# Shaping a nanobody against a Peptoniphilus DUF1659 protein

A binder at this site has to reconcile two kinds of chemistry. The target, a DUF1659 domain-containing protein from Peptoniphilus, presents greasy side chains on a helix and a neighboring strand, with lysines and acidic residues close by. Covering the greasy surface risks cutting those charges off from water.

Target sequence: MAKVNVSRKLKTKLNAGLGKNGKESYKTISLDRLEENVSTENALKVGEFIGKIVDKKVKSVTKVSEEEITSEL

Starting nanobody (VHH), 122 residues: QVQLVESGGGVVQAGGSLRLSCAASGSTSNLVVMAWYRQAPGNVRRLVAAINLRSGRTNYEDSVRGRFTISRDNAENTVSLQMNSLKPEDTAIYYCNVLRDDYREDELPNSWGQGTQVTVSS

The two are predicted to dock like this:
């Protein structure tokens, strides 16, 4: 019988200013699953919540779902 | 590895107050944010309040703004949530957790504590 492990994260990409080469740099903060089926609007609200806390502009927010499938013998 | 212990929950009447505490131990040097979450029965865990450990900047979910206050004691690695004007809809298990500014975050996921129950009776 197969076992499925599900991992859901919300990754917020934040502008971290210019790097030493003059190009924009970014940092990403990951949150564990907050809602099973978070809407795009709510995902942006969470990202903005985080951006306000760390005082950085939000570049993007990414919903990540991973499923690990293993055999249970 | 960071261990988190929530405390301070209980049963109160609507309009009452509670003060929750979160103690963090272990590898705390790269922590950026400490946050409170809550999970009502049958629902997912939701962000409630957070504090930037370096700047002291805070943010609150709209339904608790003006009623809840998050604060930090850096010397004791503790964060508190003062909850005033409590309502029945605030009934939930409250958890604290941390956000790291660490590229290994995906390899070492945050752990959750057992939480602390808050029950607000009408």
């Amino acid at each position: 019988m197969a076992k499925v492990n599900v991992s859901r994260k919300l990754k917020t990409k934040l502008n971290a200013g210019l790097g030493k080469n003059g190009k924009e740099s970014y940092k990403t903060i990951s949150l564990d699953r907050l809602e099973e089926n978070v809407s795009t609007e709510n995902a942006l609200k969470v990202g903005e919540f985080i951006g306000k806390i760390v005082d950085k502009k939000v570049k993007s927010v990414t919903k990540v779902s991973e499923e690990e499938i293993t055999s249970e013998l | 590895q960071v261990q988190l212990v929530e405390s301070g929950g209980g049963v109160v009447q609507a309009g009452g107050s509670l003060r929750l505490s979160c103690a963090a131990s272990g590898s705390t040097s790269n922590l950026v944010v400490m946050a409170w979450y809550r999970q009502a029965p049958g629902n997912v865990r939701r962000l409630v309040a957070a504090i930037n450990l370096r700047s002291g900047r805070t943010n609150y979910e709209d339904s608790v703004r003006g009623r809840f206050t998050i604060s930090r004691d850096n010397a004791e690695n503790t964060v508190s949530l003062q909850m005033n004007s409590l309502k029945p809809e605030d009934t939930a298990i409250y958890y604290c957790n941390v956000l790291r500014d660490d590229y290994r975050e995906d390899e070492l996921p945050n752990s959750w504590g057992q939480g602390t129950q808050v029950t607000v009776s009408s």

Nothing was tested at the bench: the structures and all changes in binding are computational predictions. Residues are numbered sequentially along each chain, not by an antibody scheme, and every substitution was in the binder.

At the start, the binder's V33, L47, A50, N52, R57 and N59 gathered around F49 and I53 of the target helix. In CDR3, L99 lay against the target's I29 and L31. The binder's R46, R57 and D101 formed salt bridges to the target's E35, D55 and K27, respectively.

## 1. S55N

S55N made no appreciable difference to predicted binding. Serine and asparagine at this CDR2 position both only grazed the target's I53, so the larger amide apparently had little to work with. The starting sequence remained the best design so far.

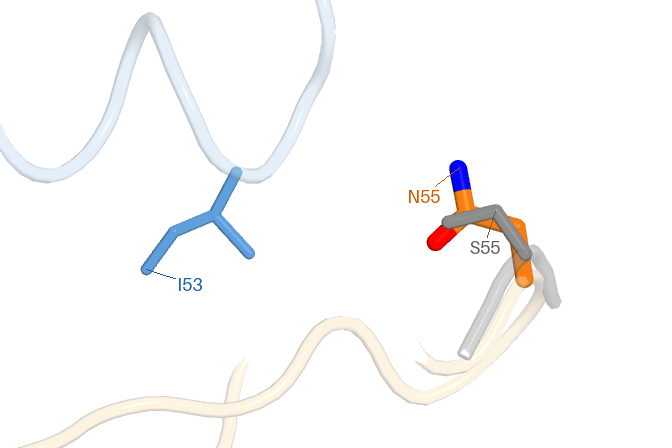
S55N near the target's I53, with the old side chain in gray, the new one in orange and target residues in blue. These views use one predicted model apiece and draw its polar contacts as dashes; the discussion ignores those that don't recur across predictions.

## 2. D101S

With D101S, the prediction was essentially unchanged. This CDR3 aspartate had paired with the target's K27, whereas serine only brushed K27 and T28. The salt bridge seemed to be worth little, perhaps because water competed for both charges. Serine was not kept.

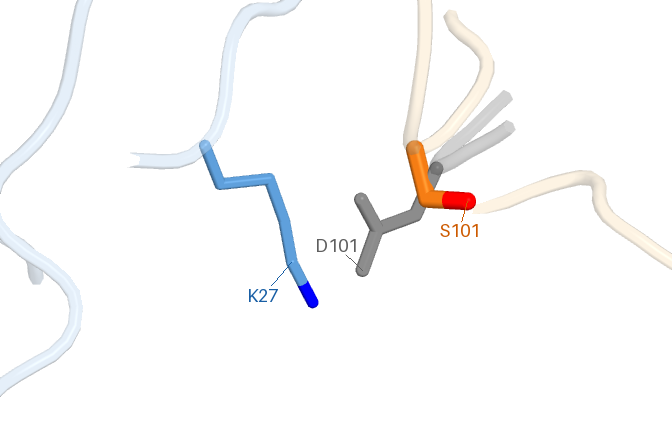
D101S beside the target's K27.

## 3. L99D

L99D also came out about even and was set aside. Aspartate retained this CDR3 leucine's contacts with the target's I29 and L31 and reached its I50. Elsewhere, the binder's R45 gained a salt bridge to target E35 and N97 a hydrogen bond to the target's D32 backbone, while A50 left target I53. A charge beside greasy residues is usually costly, so these rearrangements may have compensated.

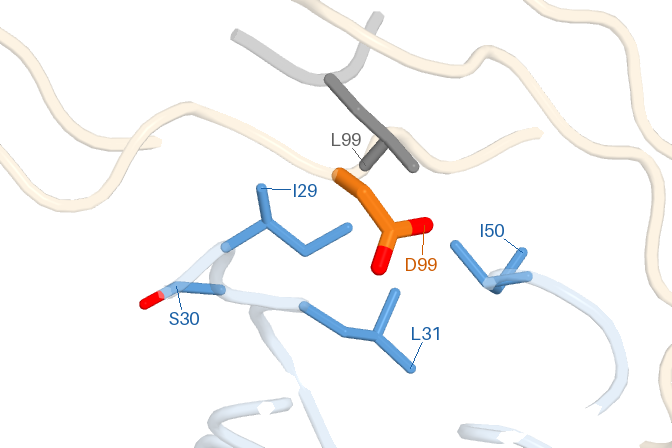
L99D among the target's I29, S30, L31 and I50.

## 4. N59F

N59F brought a predicted loss and was dropped. In CDR2, asparagine had hydrogen-bonded to the backbone of the target's F49 while resting against F49 and I53. Phenylalanine cannot make that bond and may have been too bulky, but the variant had no reliable modelled placement from which to judge.

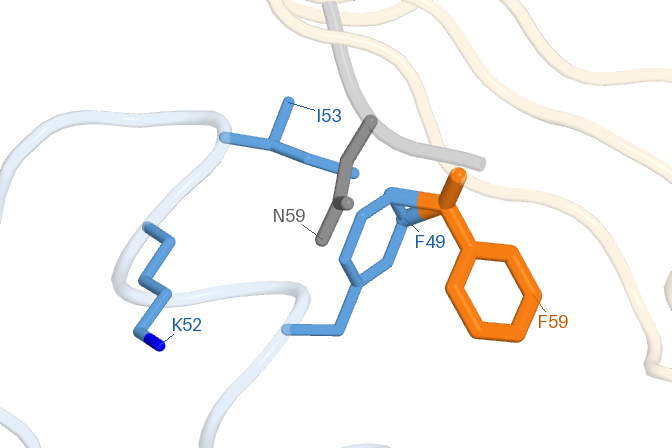
N59F with the target's F49, K52 and I53.

## 5. R57N

Predicted binding held roughly steady with R57N. The CDR2 arginine had lain against the target's I53 and formed a salt bridge with D55, while asparagine only skimmed that end of the helix. The binder's N52 lost its packing with target I53, and Y103 met target K27. This salt bridge also looked dispensable, though arginine stayed.

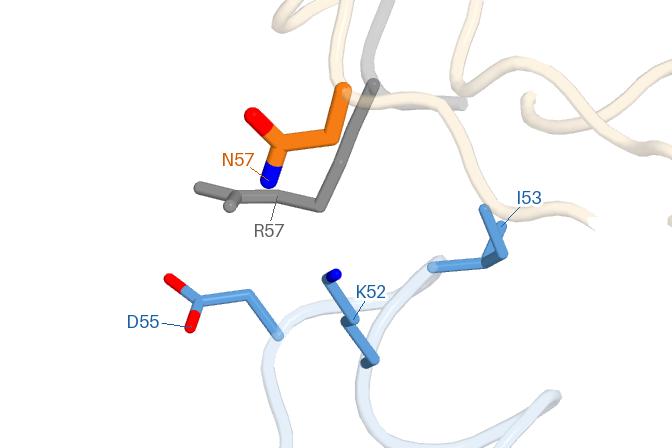
R57N near the target's K52, I53 and D55.

## 6. I51K and T58S

Together, I51K and T58S had no clear predicted effect, and neither was carried forward. Both CDR2 positions made only glancing contact with the target's I53, before and after, which may explain the tolerance.

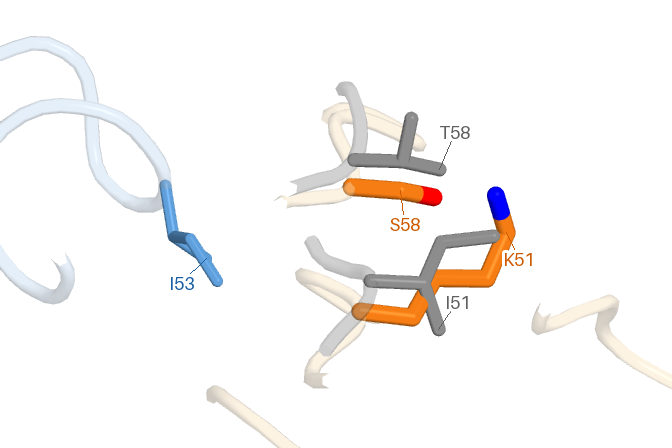
I51K and T58S with the target's I53.

## 7. L108P

L108P left predicted binding about where it was. This CDR3 leucine had no consistent target contact, and proline just reached the target's D32. The nanobody shifted, bringing its P109 against target S30 and D32 and its N110 against target L31. These extra contacts gave no net benefit, so the starting sequence still stood.

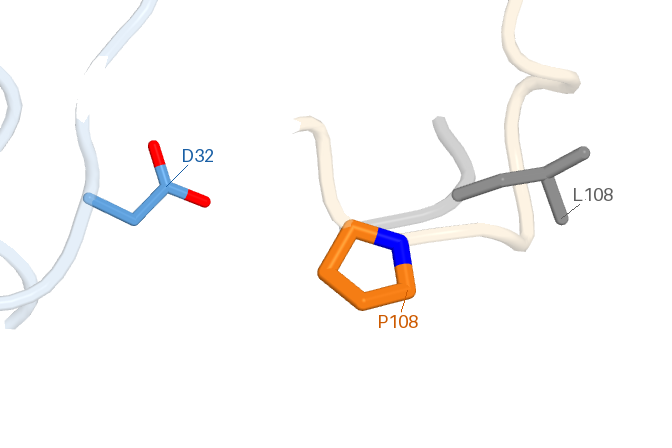
L108P near the target's D32.

## 8. D101Y

D101Y produced a large predicted gain and became the best design so far. In place of the salt bridge, tyrosine rested against the target's K27 and I29. Lysine has a long hydrocarbon stem beneath its charge, and an aromatic ring can cover both that stem and a neighboring isoleucine. Since serine had changed little, the benefit probably came from adding the ring rather than removing the acid.

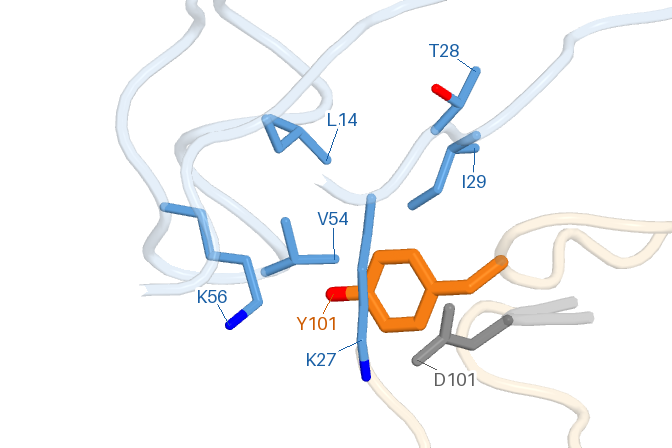
D101Y among the target's L14, K27, T28, I29, V54 and K56.

## 9. R100T

On the Y101 background, R100T gave a predicted loss and was rejected. The CDR3 arginine had lightly touched the target's T28, I29 and S30, whereas threonine made no lasting contact. The binder's Y101 also lost its packing with target K27, as did R57 with target D55. Arginine may have helped position the loop.

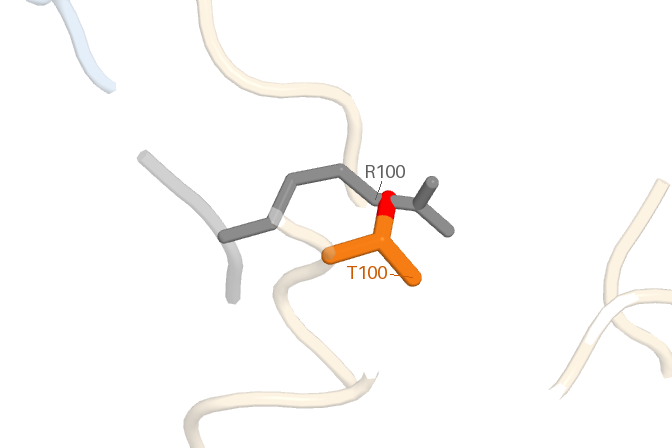
R100T, with the old binder laid onto the new pose and no target residue close enough to draw.

## 10. R57G

A predicted loss followed R57G, so arginine was retained. Glycine gave up the salt bridge to the target's D55 and kept only a faint contact with I53. Asparagine had been tolerated without that bridge, albeit before Y101 was introduced, so the cost may have come from removing the side chain altogether or loosening CDR2.

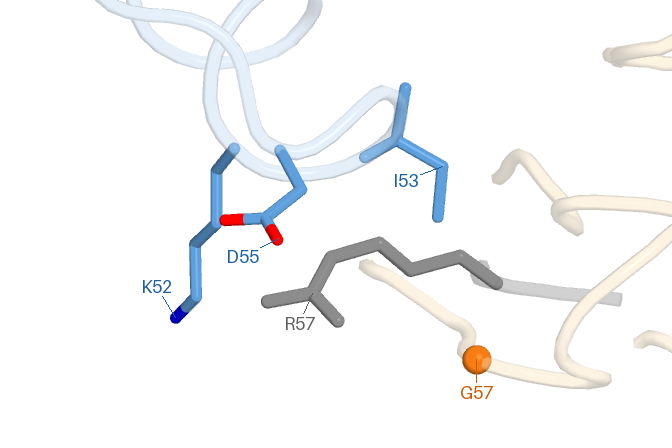
R57G near the target's K52, I53 and D55.

## 11. V32L and N52R

The pair V32L and N52R resulted in a predicted loss and was discarded. In CDR1, leucine grazed the target's V54 just as valine had. In CDR2, arginine stayed against target I53 but exchanged asparagine's hydrogen bond to its backbone for a salt bridge with target D55. The binder's D102 gained a backbone hydrogen bond with target K27, but A50, R57 and Y101 each lost a packing contact. Neither substitution was tried alone, so neither could be singled out.

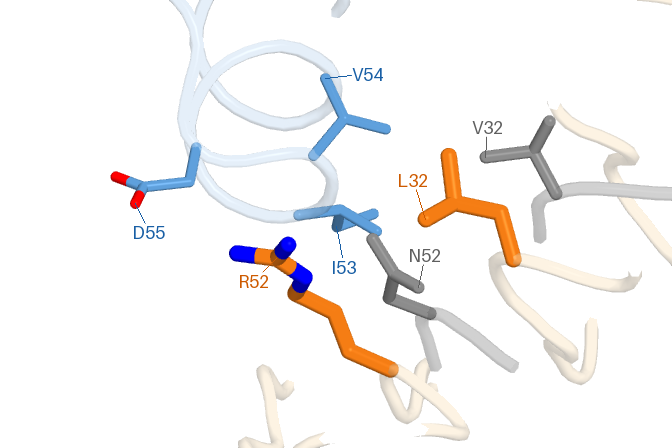
V32L and N52R with the target's I53, V54 and D55.

## 12. A50L

For A50L, the result was a predicted loss, and alanine stayed. Both side chains sat between CDR2 and the target's F49 and I53, but with leucine the binder's V33 and N59 came away from I53, and R57 no longer lay against target D55. Although greasy enough for the patch, leucine probably held its neighbors off the helix.

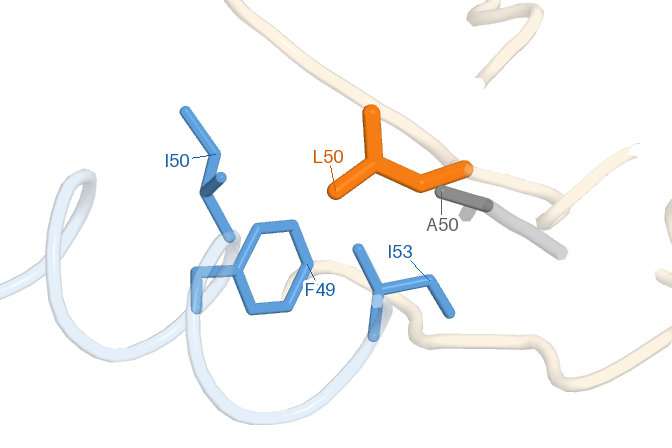
A50L facing the target's F49, I50 and I53.

## 13. T58L

T58L was a predicted loss too, and was not adopted. Threonine's slight contact with the target's I53 disappeared, along with the packing of the binder's A50, R57 and Y101 against target F49, D55 and K27, respectively. Serine had been tolerated here alongside I51K, suggesting that a small hydroxyl side chain helped CDR2 keep its shape.

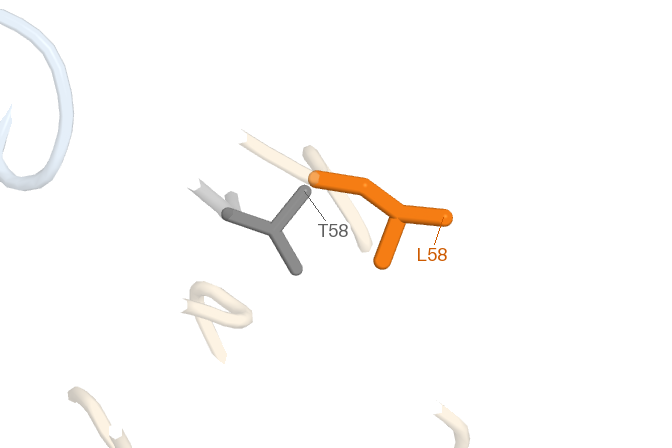
T58L, with no target residue near enough to draw.

## 14. D102N and N110D

Combining D102N and N110D in CDR3 yielded a predicted gain, and both joined Y101 in the best design so far. Asparagine 102 preserved the backbone-to-backbone hydrogen bond with the target's T28 and added bonds to the backbone and side chain of target S30. An amide can donate as well as accept hydrogen bonds, which suits a strand edge. Position 110 had no persistent target contact in either form. N102 was thus the more visible explanation, but its contribution was not isolated.

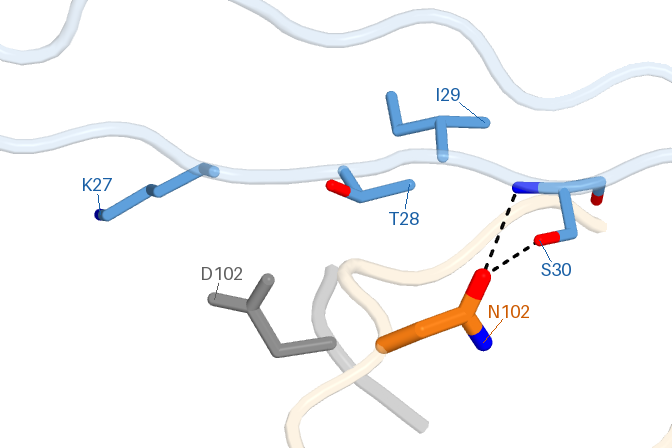
D102N along the target's K27, T28, I29 and S30.

## 15. P109S

P109S led to a predicted loss, so proline was kept. It had rested on the target's D32, while serine only brushed S30 and the nanobody shifted. The binder's D106 and E107 gained salt bridges to target K27 and K11, but V33 and A50 lost their hold on target I53. Proline's rigidity may have let CDR3 engage without pulling the binder off the helix.

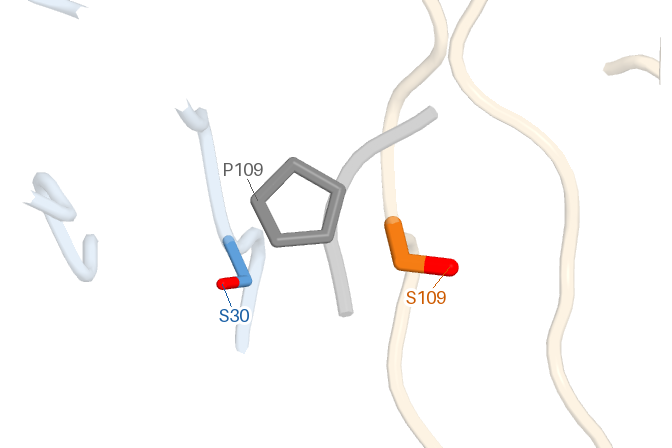
P109S near the target's S30, with the old binder laid onto the new pose.

## 16. V33I

The prediction hardly moved with V33I. The longer CDR1 side chain maintained contact with the target's I53 and also reached V54. The extra carbon evidently fitted but offered no clear advantage, and valine remained.

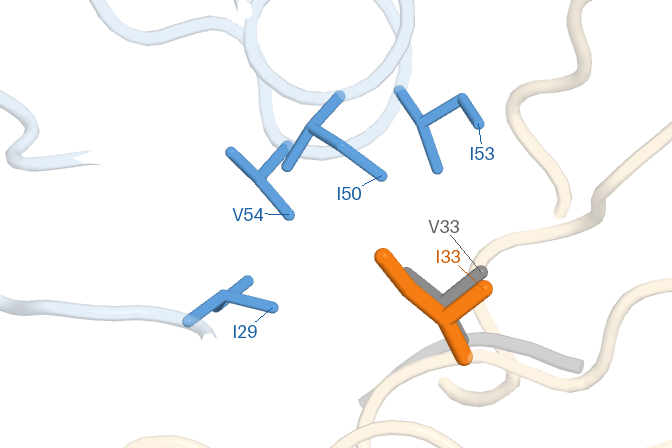
V33I among the target's I29, I50, I53 and V54.

## 17. Y101E

Y101E caused a large predicted loss and was rejected. Glutamate restored a salt bridge to the target's K27 but gave up the ring's packing against K27 and I29. Framework contacts also changed: the binder's R45 paired with target E35, and W112 lost a hydrogen bond to target D32. With aspartate, serine and glutamate all falling short of tyrosine, this position appeared to reward surface coverage over charge pairing.

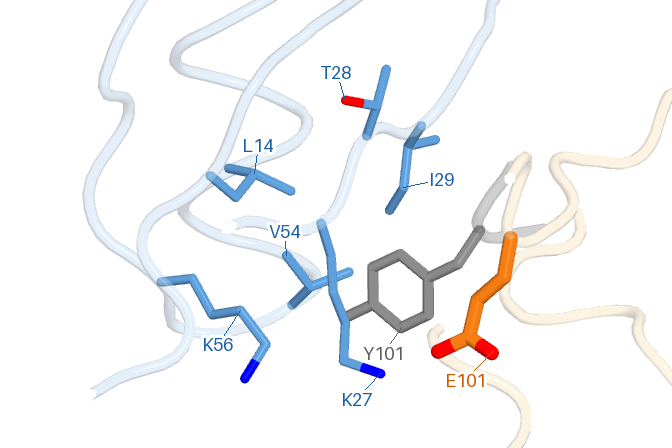
Y101E among the target's L14, K27, T28, I29, V54 and K56.

## 18. L108H

L108H delivered a predicted gain and was kept. Where leucine had made no regular contact, histidine lightly touched the target's S7, K9 and E66. The binder's E105 and E107 gained backbone hydrogen bonds with target K11 and K9, respectively, and P109 settled against target S30. Proline at 108 had not helped the starting sequence, so histidine may have suited these polar surroundings and allowed CDR3 to lie along the target strand.

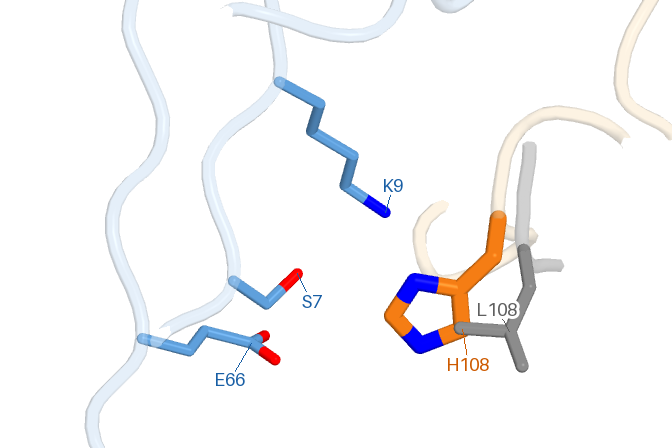
L108H near the target's S7, K9 and E66.

## What this target wants from a binder

The best design overall carried D101Y, D102N, L108H and N110D. It showed a large predicted gain over the start, with moderate confidence in the modelled interface.

Final sequence: QVQLVESGGGVVQAGGSLRLSCAASGSTSNLVVMAWYRQAPGNVRRLVAAINLRSGRTNYEDSVRGRFTISRDNAENTVSLQMNSLKPEDTAIYYCNVLRYNYREDEHPDSWGQGTQVTVSS

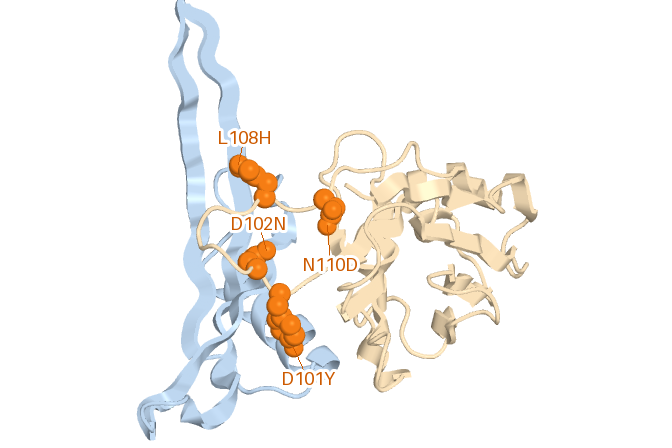
The final complex, with the target in pale blue, the binder in pale orange and side chains that differ from the start as orange spheres.

Along the target's strands, the predictions favor an aromatic side chain at binder position 101, covering target K27 and I29. They also favor N102, tested only with D110, bonding to target T28 and S30. R100, H108 and P109 appear to support a CDR3 shape that reaches target K9 and K11.

At the target's F49 and I53, they favor a close fit: small A50, valine or isoleucine at 33, and the amides N52 and N59, with a side chain retained at 57 and a small hydroxyl at 58. Binder L47 and L99 add greasy contacts, although position 99 tolerated aspartate.

The predictions argue against bulk at binder positions 50, 58 and 59, glycine at 57, and replacing P109 with serine. Above all, they discourage trading the ring at 101 for a salt bridge to the target's lysine.